Client: What is the target, and where is the site?

Consultant: It is a VapC family toxin from a type II toxin-antitoxin system of a Nitrososphaerota archaeon. The mostly helical site combines a hydrophobic patch with several acidic side chains.

Client: Here is the target: MADSGRDQEHLGIDTNVLVAYLDNEHPLHPETSSLSRKSAAFCPTVIHEAYHTLVFKMKWDKQEASEVLTEVIADENNAFVNQTVRTTKVGLNMSVGHGLGGRDSLILATYLSAGLKNFLTYDKALLSLRVASYGKNSLRIRHP

And the starting antibody Fv: VH: EVQLVESGGGLVQPGKSLKLSCEASGFKFGRGGGHWVRQAPGRGLESVAYIFPNGINQKYADAVKGRFTVSRDNAKNLLFLQMNILKSEDTAMYYCARRDGKFEYWGQGTMVTVSS VL: DIQMTQSPSSLPASLGDRVTINCQASQDIGIALNWYQQKPGKAPKLLIYYAVSLADGVPSRFSGSGSGRDSSFTISSLESEDIGSYYCQQGESKPHTFGPGTKLEIK

Predicted structure:
């Protein structure tokens, strides 16, 4: 009951928002400060991309990046949303139907299929969509 | 040379407060988490607190939750441990620590003694 | 917090012996296990991370094994400089919890 309501209130997080939040030297870090007070959702694609960005672009130690991301997904206030055959097929359909890249569509399909209502990103192309929909589910695409 | 140096230890009475500092040199502290670890005389190692590289999220051992606060100043390469409501069982050598690649760096420790 | 146990608590051994220290976690930690050596009056030194990986500068006579809840640490041929205390530590969840330690002594 309460967990279902909390899942709907979780903010789906894009990789660029997560990286900006975790690295205080990131130019957009100040814009992410309120996220510490919010419940967030993550999927494998976002976590894996965050690891690579932190390590190879932001020059974090590999073990530290892995451990920090593990703590993020283990936090009881956050949700980890799995990707399945069904959500992967939904993502592929969205790629074709909306002209989106496969990575973007998989993330959106994952959060849409989980019933999330909001998705935070800095990606201008995604922000220009304003809303992603599949079936009866819709996801508002917002700047943090 | 890479160094971590703790300071701020001393003798304090139960119920009082003390703030420890750890100064890092020879590397950028802000690319890794900060750890505080303590060791009571003649006893084993006990993790106390951890702070994320971003300085926002913290984790604490059960024994110190609500009493200790870890913080950091990445621009100055400093790590802090604010210890409130000190108890005799908090008496220990306090180390700060940080991993950087295949190495893990530890300070030499600062002693905190809590006694009437 | 994840509880760690360690056996034996004290280990007298002779030079050249193969010695083994065991560590057990209260829950599955995968390969997120570290081993530390501490000499009297000194800060701990990392020996093994991710259960089996040697830290830089650590002699090959040291090794680790295990996963899940059970891990072990081995010195293949004990040398006099190996005297000290040895601690396992889980690295799965922060704060990283230590085992109670094993005191290794040359007899």
């Amino acid at each position: 009951m309460a967990d279902s309501g909390r899942d709907q209130e979780h903010l789906g997080i894009d990789t660029n928002v997560l990286v900006a939040y975790l690295d205080n030297e990131h130019p957009l870090h100040p814009e992410t400060s309120s996220l510490s007070r919010k419940s967030a959702a993550f999927c494998p694609t976002v976590i894996h991309e965050a690891y690579h960005t932190l390590v190879f672009k932001m020059k974090w130690d590999k073990q530290e990046a892995s451990e920090v991301l593990t703590e993020v997904i283990a936090d009881e206030n956050n949700a980890f949303v799995n990707q399945t055959v069904r959500t992967t097929k939904v993502g592929l359909n969205m790629s074709v139907g909306h002209g989106l890249g496969g990575r973007d569509s998989l993330i959106l399909a994952t959060y849409l299929s989980a019933g999330l209502k909001n998705f935070l990103t800095y990606d201008k192309a995604l922000l220009s969509l304003r809303v992603a929909s599949y079936g009866k589910n819709s996801l508002r695409i917002r700047h943090p | 040379e890479v160094q971590l140096v703790e300071s701020g230890g001393g003798l304090v009475q139960p119920g009082k407060s003390l703030k420890l500092s750890c100064e890092a040199s020879g590397f950028k502290f802000g690319r890794g988490g900060g750890h505080w670890v303590r060791q009571a005389p003649g006893r084993g190692l006990e993790s106390v607190a951890y702070i994320f590289p971003n300085g926002i999220n913290q984790k604490y051992a059960d024994a110190v939750k609500g009493r200790f606060t870890v913080s950091r100043d990445n621009a100055k390469n400093l790590l802090f441990l604010q210890m409130n409501i000190l108890k005799s069982e908090d008496t220990a050598m306090y180390y700060c620590a940080r991993r950087d690649g295949k190495f893990e760096y530890w300070g030499q420790g600062t002693m905190v003694t809590v006694s009437s | 917090d994840i509880q760690m146990t360690q056996s034996p608590s004290s280990l007298p051994a002779s030079l050249g012996d193969r010695v083994t220290i065991n560590c057990q976690a209260s829950q599955d930690i995968g390969i997120a296990l570290n081993w530390y050596q501490q000499k009297p009056g000194k800060a701990p030194k990392l020996l093994i991370y991710y259960a089996v990986s040697l830290a830089d500068g650590v002699p090959s006579r040291f090794s680790g094994s295990g996963s899940g809840r059970d891990s072990s640490f081995t010195i293949s041929s004990l040398e006099s400089e190996d005297i000290g205390s040895y601690y396992c530590q889980q690295g799965e969840s922060k704060p990283h919890t230590f085992g109670p330690g094993t005191k290794l002594e040359i007899k």

Consultant: Binding changes come from a model's assessment of each variant's interface, so structures and outcomes alike are computed, not measured. Numbering is sequential along each chain, and residues without VH or VL belong to the target. The template, our best design so far, begins as your Fv.

Client: What does VH R99L do?

Consultant: It is expected to hurt badly. In CDR-H3, the arginine hydrogen-bonds to Gln63 and packs against it. Leucine cannot make that bond, and no reliable pose emerges.

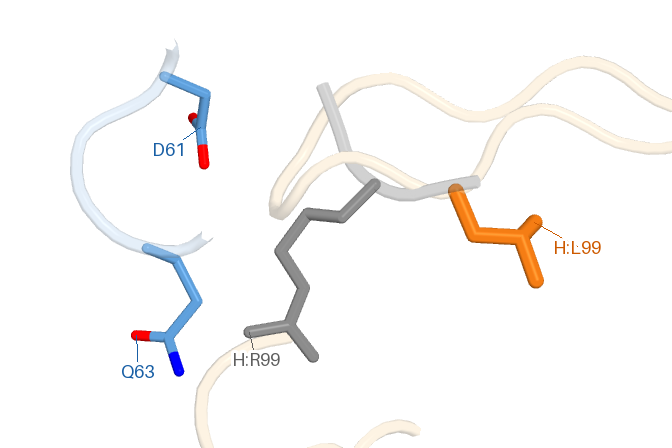
VH R99L near Asp61 and Gln63, with the old side chain gray, the new one orange and target residues blue. The close-ups each come from a single predicted structure, whose polar contacts are dashed; some don't hold up in repeat predictions, and the text doesn't count them.

Client: And VL K94G?

Consultant: Expect it to hurt greatly. This CDR-L3 lysine forms a salt bridge with Glu67 and meets Glu71 through packing and a backbone hydrogen bond. Glycine removes the side chain and may loosen the loop; the pose becomes uncertain.

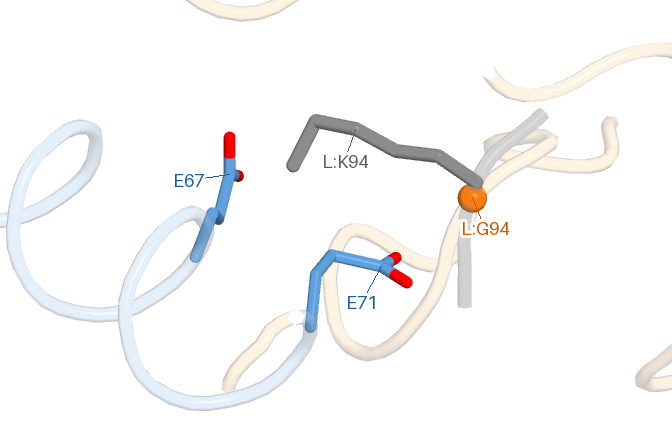
VL K94G beside Glu67 and Glu71.

Client: What about VH Y50H?

Consultant: That is expected to hurt a lot. The CDR-H2 tyrosine hydrogen-bonds to Glu64, which the shorter histidine may not reach, though no dependable pose shows this.

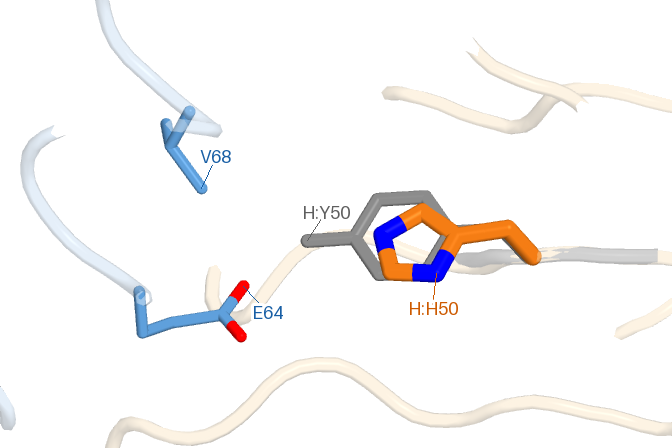
VH Y50H laid onto the template's pose, with Glu64 and Val68.

Client: VL G91Y?

Consultant: It should hurt severely. The glycine only grazes Glu67. A large ring may crowd the interface, but the variant cannot be placed confidently.

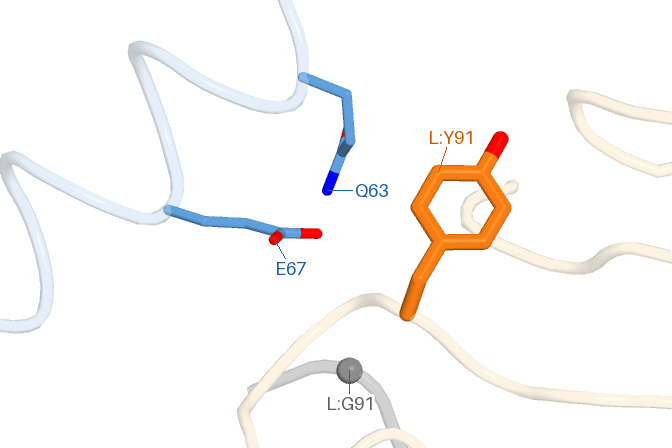
VL G91Y near Gln63 and Glu67.

Client: How does VL S93N fare?

Consultant: It is expected to hurt. Both residues just brush Glu71. Elsewhere, VH Arg99 stops packing on Gln63, while VH Arg31 gains packing on Trp60 and VL Lys94 on Glu67. These contacts offer no clear explanation.

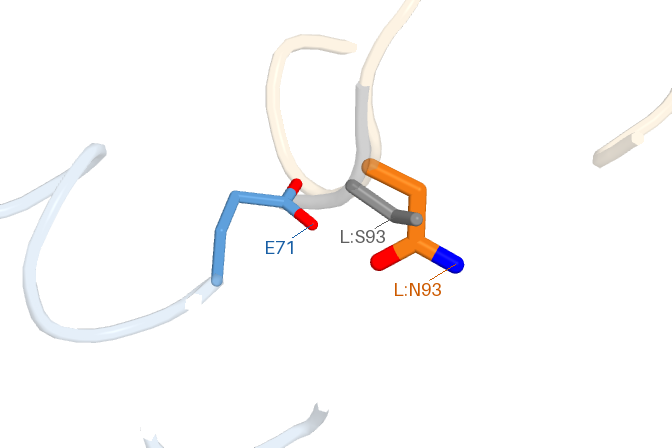
VL S93N beside Glu71.

Client: And VH F52L + P53V?

Consultant: The pair is expected to hurt heavily. In CDR-H2, the phenylalanine covers Leu22, Val68, Glu71 and Val72, while the proline rests against Trp60, Glu64 and Val68. No convincing pose remains, suggesting that shape matters beyond hydrophobicity.

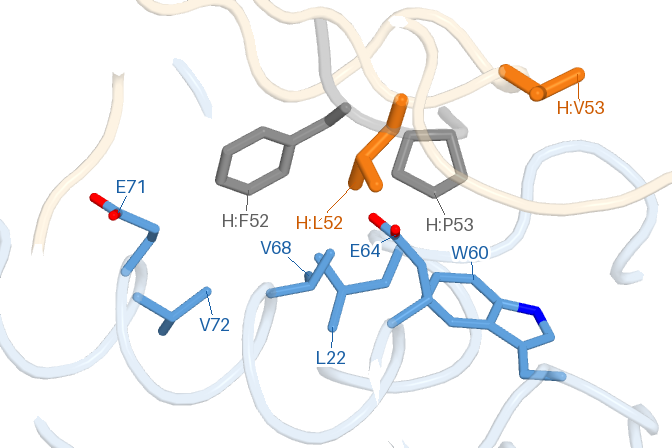
VH F52L + P53V laid onto the template's pose, with Leu22, Trp60, Glu64, Val68, Glu71 and Val72.

Client: What about VH G33S?

Consultant: This is expected to help, and it becomes the template. The CDR-H1 serine keeps glycine's backbone hydrogen bond to Glu64 and adds another through its hydroxyl. That apparently outweighs losing VH Tyr50's bond to Glu64 and VH Lys59's salt bridge with Glu71.

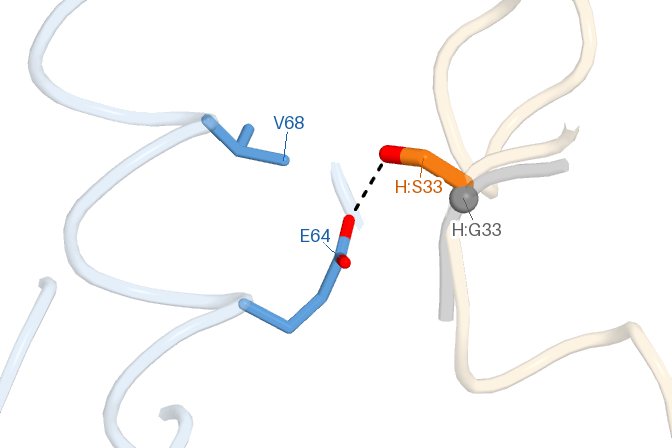
VH G33S near Glu64 and Val68.

Client: VH R31T + S33N?

Consultant: Together they are expected to hurt sharply. The arginine pairs with Asp23 and Glu25, bonds to Met58's backbone and packs on Trp60. Threonine lacks its charge and reach, and asparagine may fit Glu64 less well than serine. With no trustworthy pose, either could be responsible.

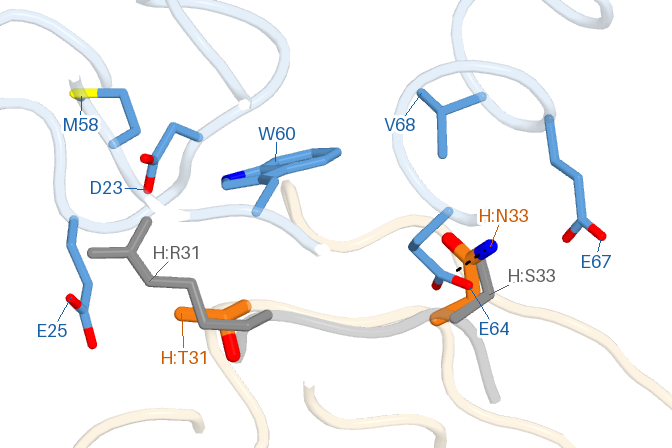
VH R31T + S33N with Asp23, Glu25, Met58, Trp60, Glu64, Glu67 and Val68.

Client: What happens with VH R99L + VH D100S + VL K94A?

Consultant: The combination is expected to help, giving a new template. VH Asp100 hardly touches Asp61, whereas serine bonds to and packs on Glu64, perhaps also easing repulsion from this acidic surface. VH Leu99 and VL Ala94 give up the salt bridges to Glu67 and Glu71, but the alanine retains packing and the backbone bond at Glu71. Elsewhere, VH Lys59 pairs with Asp75 and VH Tyr50 packs on Glu71. No single change can take the credit, but VH R99L's predicted cost evidently depends on context.

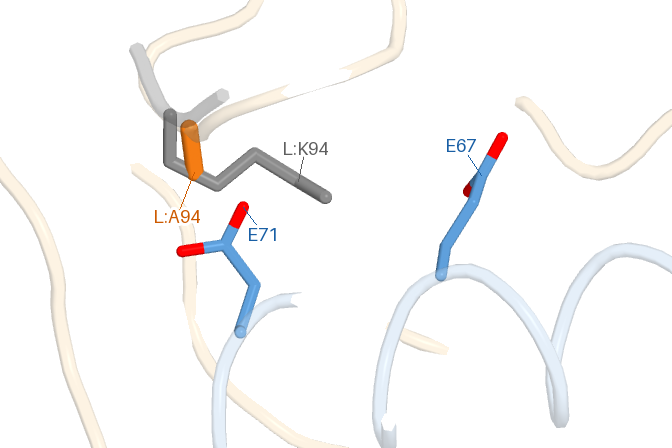
VL K94A beside Glu67 and Glu71.

Client: And VH Y50M + F52V?

Consultant: Expect them to hurt substantially. They remove the rings lying against Glu71 and the hydrophobic patch. Methionine and valine probably cover less surface, and the pose is unresolved.

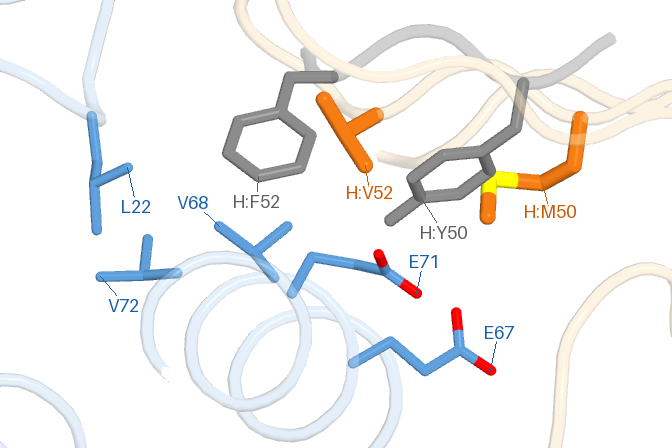
VH Y50M + F52V with Leu22, Glu67, Val68, Glu71 and Val72.

Client: VH S33N + VH P53G + VL H96Y?

Consultant: This set is expected to hurt badly. It replaces the serine bonded to Glu64, removes proline's packing and rigidity, and enlarges a histidine that skims Glu67 and Glu71. There is no firm pose to separate their effects.

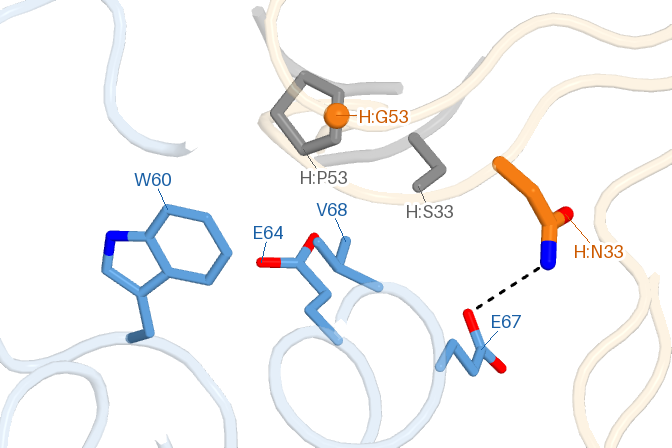
VH S33N + P53G with Trp60, Glu64, Glu67 and Val68.

Client: What about VH F52Y?

Consultant: It is expected to hurt greatly. Tyrosine packs on the same residues as phenylalanine, and VL His96 gains a bond to Glu71. However, VH Pro53 loses its packing on Glu64 and VH Gly101 its backbone bond to Gln63. The added hydroxyl may sit poorly against the hydrophobic patch and disturb neighboring contacts.

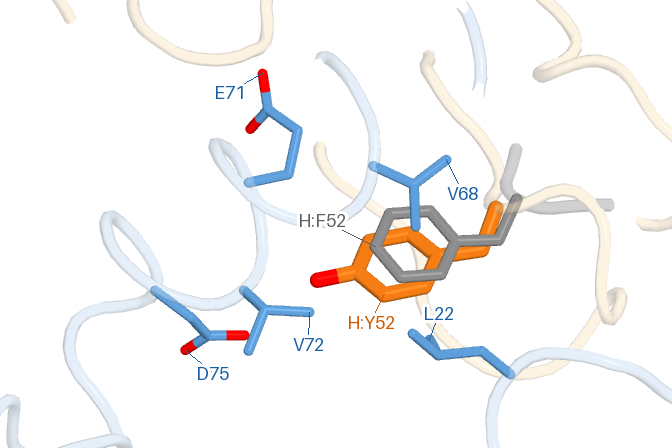
VH F52Y with Leu22, Val68, Glu71, Val72 and Asp75.

Client: And VH N57L?

Consultant: That should hurt. The asparagine bonds to and packs on Tyr21, while leucine merely brushes Glu71 and Asp75. VH Asn54 gains contacts with Leu22 and Asn24, apparently too little to compensate.

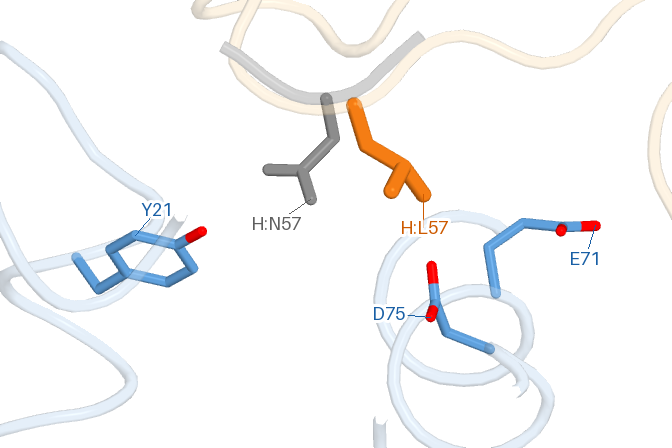
VH N57L with Tyr21, Glu71 and Asp75.

Client: How about VH S33N + F52M + P53N?

Consultant: These are expected to hurt severely. VH Asn33 loses the bonds to Glu64, and VH Met52 packs only on Glu71. VH Asn53 bonds to Leu22's backbone and Asn24, keeping Val68 but leaving Trp60 and Glu64. The new polar contacts seem a poor exchange for the lost packing and bonds.

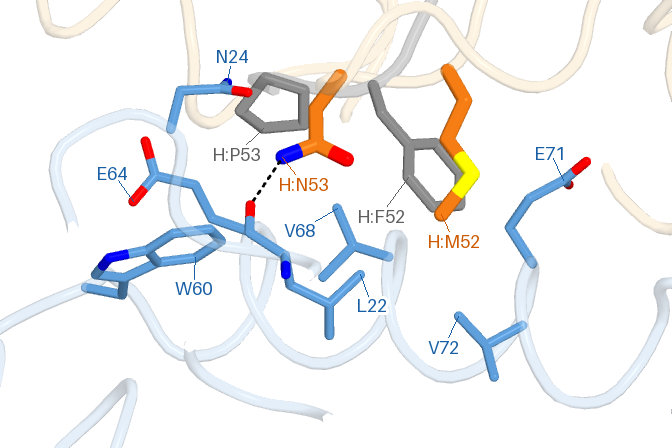
VH F52M + P53N with Leu22, Asn24, Trp60, Glu64, Val68, Glu71 and Val72.

Client: VH P53I + VH N54Y + VL S93D?

Consultant: Expect this to hurt a lot, leaving no credible pose. Bulkier residues replace the proline and an asparagine that bonds to Tyr21's backbone and packs on Leu22. The aspartate also puts negative charge near Glu71. Crowding or repulsion could contribute.

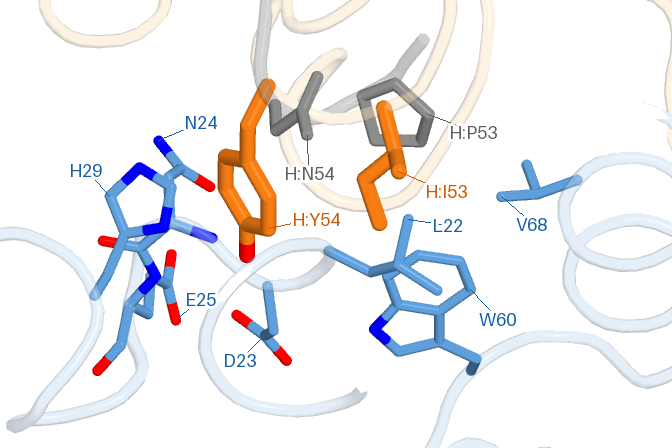
VH P53I + N54Y laid onto the template's pose, with Leu22, Asp23, Asn24, Glu25, His29, Trp60 and Val68.

Client: And VH N54G + VH G101R + VL S93A?

Consultant: They are expected to hurt heavily. VH Gly54 trades the Tyr21 and Leu22 contacts for a backbone bond to Asn24. VH Arg101 keeps the backbone bond to Gln63, and VL Ala93 makes no lasting contact. The pose shifts: VH Arg98 pairs with Glu64, but VH Phe52 leaves Leu22 and VH Asn57 leaves Tyr21, plausibly the greater loss.

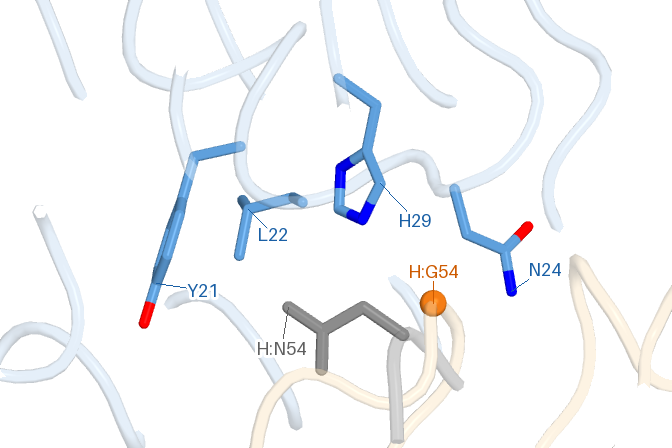
VH N54G with Tyr21, Leu22, Asn24 and His29.

Client: What does VH I56Y + G101S do?

Consultant: It is expected to help greatly and becomes the template. Isoleucine packs only on Tyr21, whereas the larger tyrosine also reaches the target's Ser33 and Ser36. VH Ser101 keeps the backbone bond to Gln63. VH Arg98 gains packing and a salt bridge at Glu64, and VH Ser100 bonds to Asp61. VH Ser33's side-chain bond is lost, along with some packing by VH Tyr50 and VH Pro53. Broader coverage and charge pairing may explain the gain, though neither change is isolated.

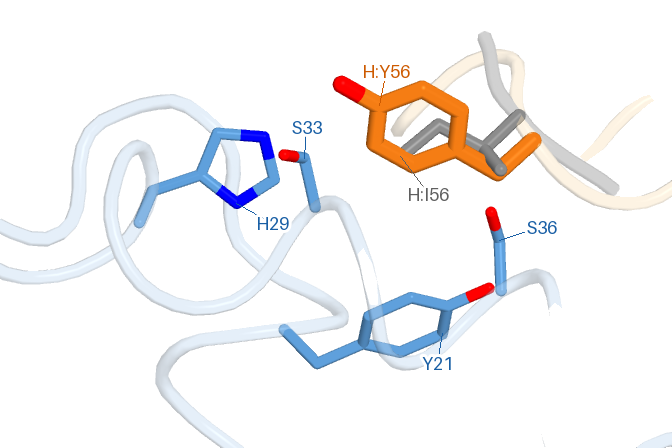
VH I56Y with the target's Tyr21, His29, Ser33 and Ser36.

Client: Which design is best overall?

Consultant: That one, carrying VH G33S + I56Y + R99L + D100S + G101S and VL K94A. It is predicted to bind far better than the start, with a confidently modelled interface.

Its sequence is: VH: EVQLVESGGGLVQPGKSLKLSCEASGFKFGRGSGHWVRQAPGRGLESVAYIFPNGYNQKYADAVKGRFTVSRDNAKNLLFLQMNILKSEDTAMYYCARLSSKFEYWGQGTMVTVSS VL: DIQMTQSPSSLPASLGDRVTINCQASQDIGIALNWYQQKPGKAPKLLIYYAVSLADGVPSRFSGSGSGRDSSFTISSLESEDIGSYYCQQGESAPHTFGPGTKLEIK

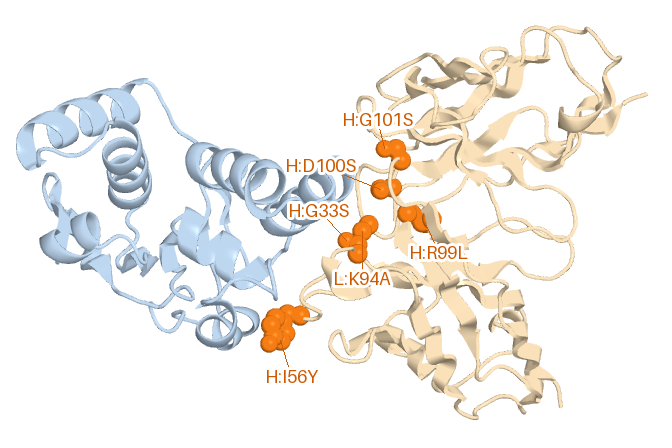
The final complex, with the target pale blue, the binder pale orange and side chains that differ from the start as orange spheres.

Client: So what does this target want?

Consultant: The predictions favor VH Phe52 over Leu22, Val68 and Val72, with VH Pro53 against Trp60. Around Tyr21, they favor hydrogen-bonding amides at VH Asn54 and VH Asn57, beside the broad ring of VH Tyr56. The acidic surface suits well-placed positive charges, VH Arg31 at Glu25 and VH Arg98 at Glu64, along with small polar residues at VH positions 33, 100 and 101. At VL position 94, alanine can suffice to hold Glu71 through packing and a backbone bond.

They disfavor even an added hydroxyl on VH Phe52, leucine at VH position 57 and a bulky ring replacing VL Gly91. Every variant replacing VH Tyr50 or VH Pro53, or introducing VH Asn33, also fares poorly, although most carry other changes too.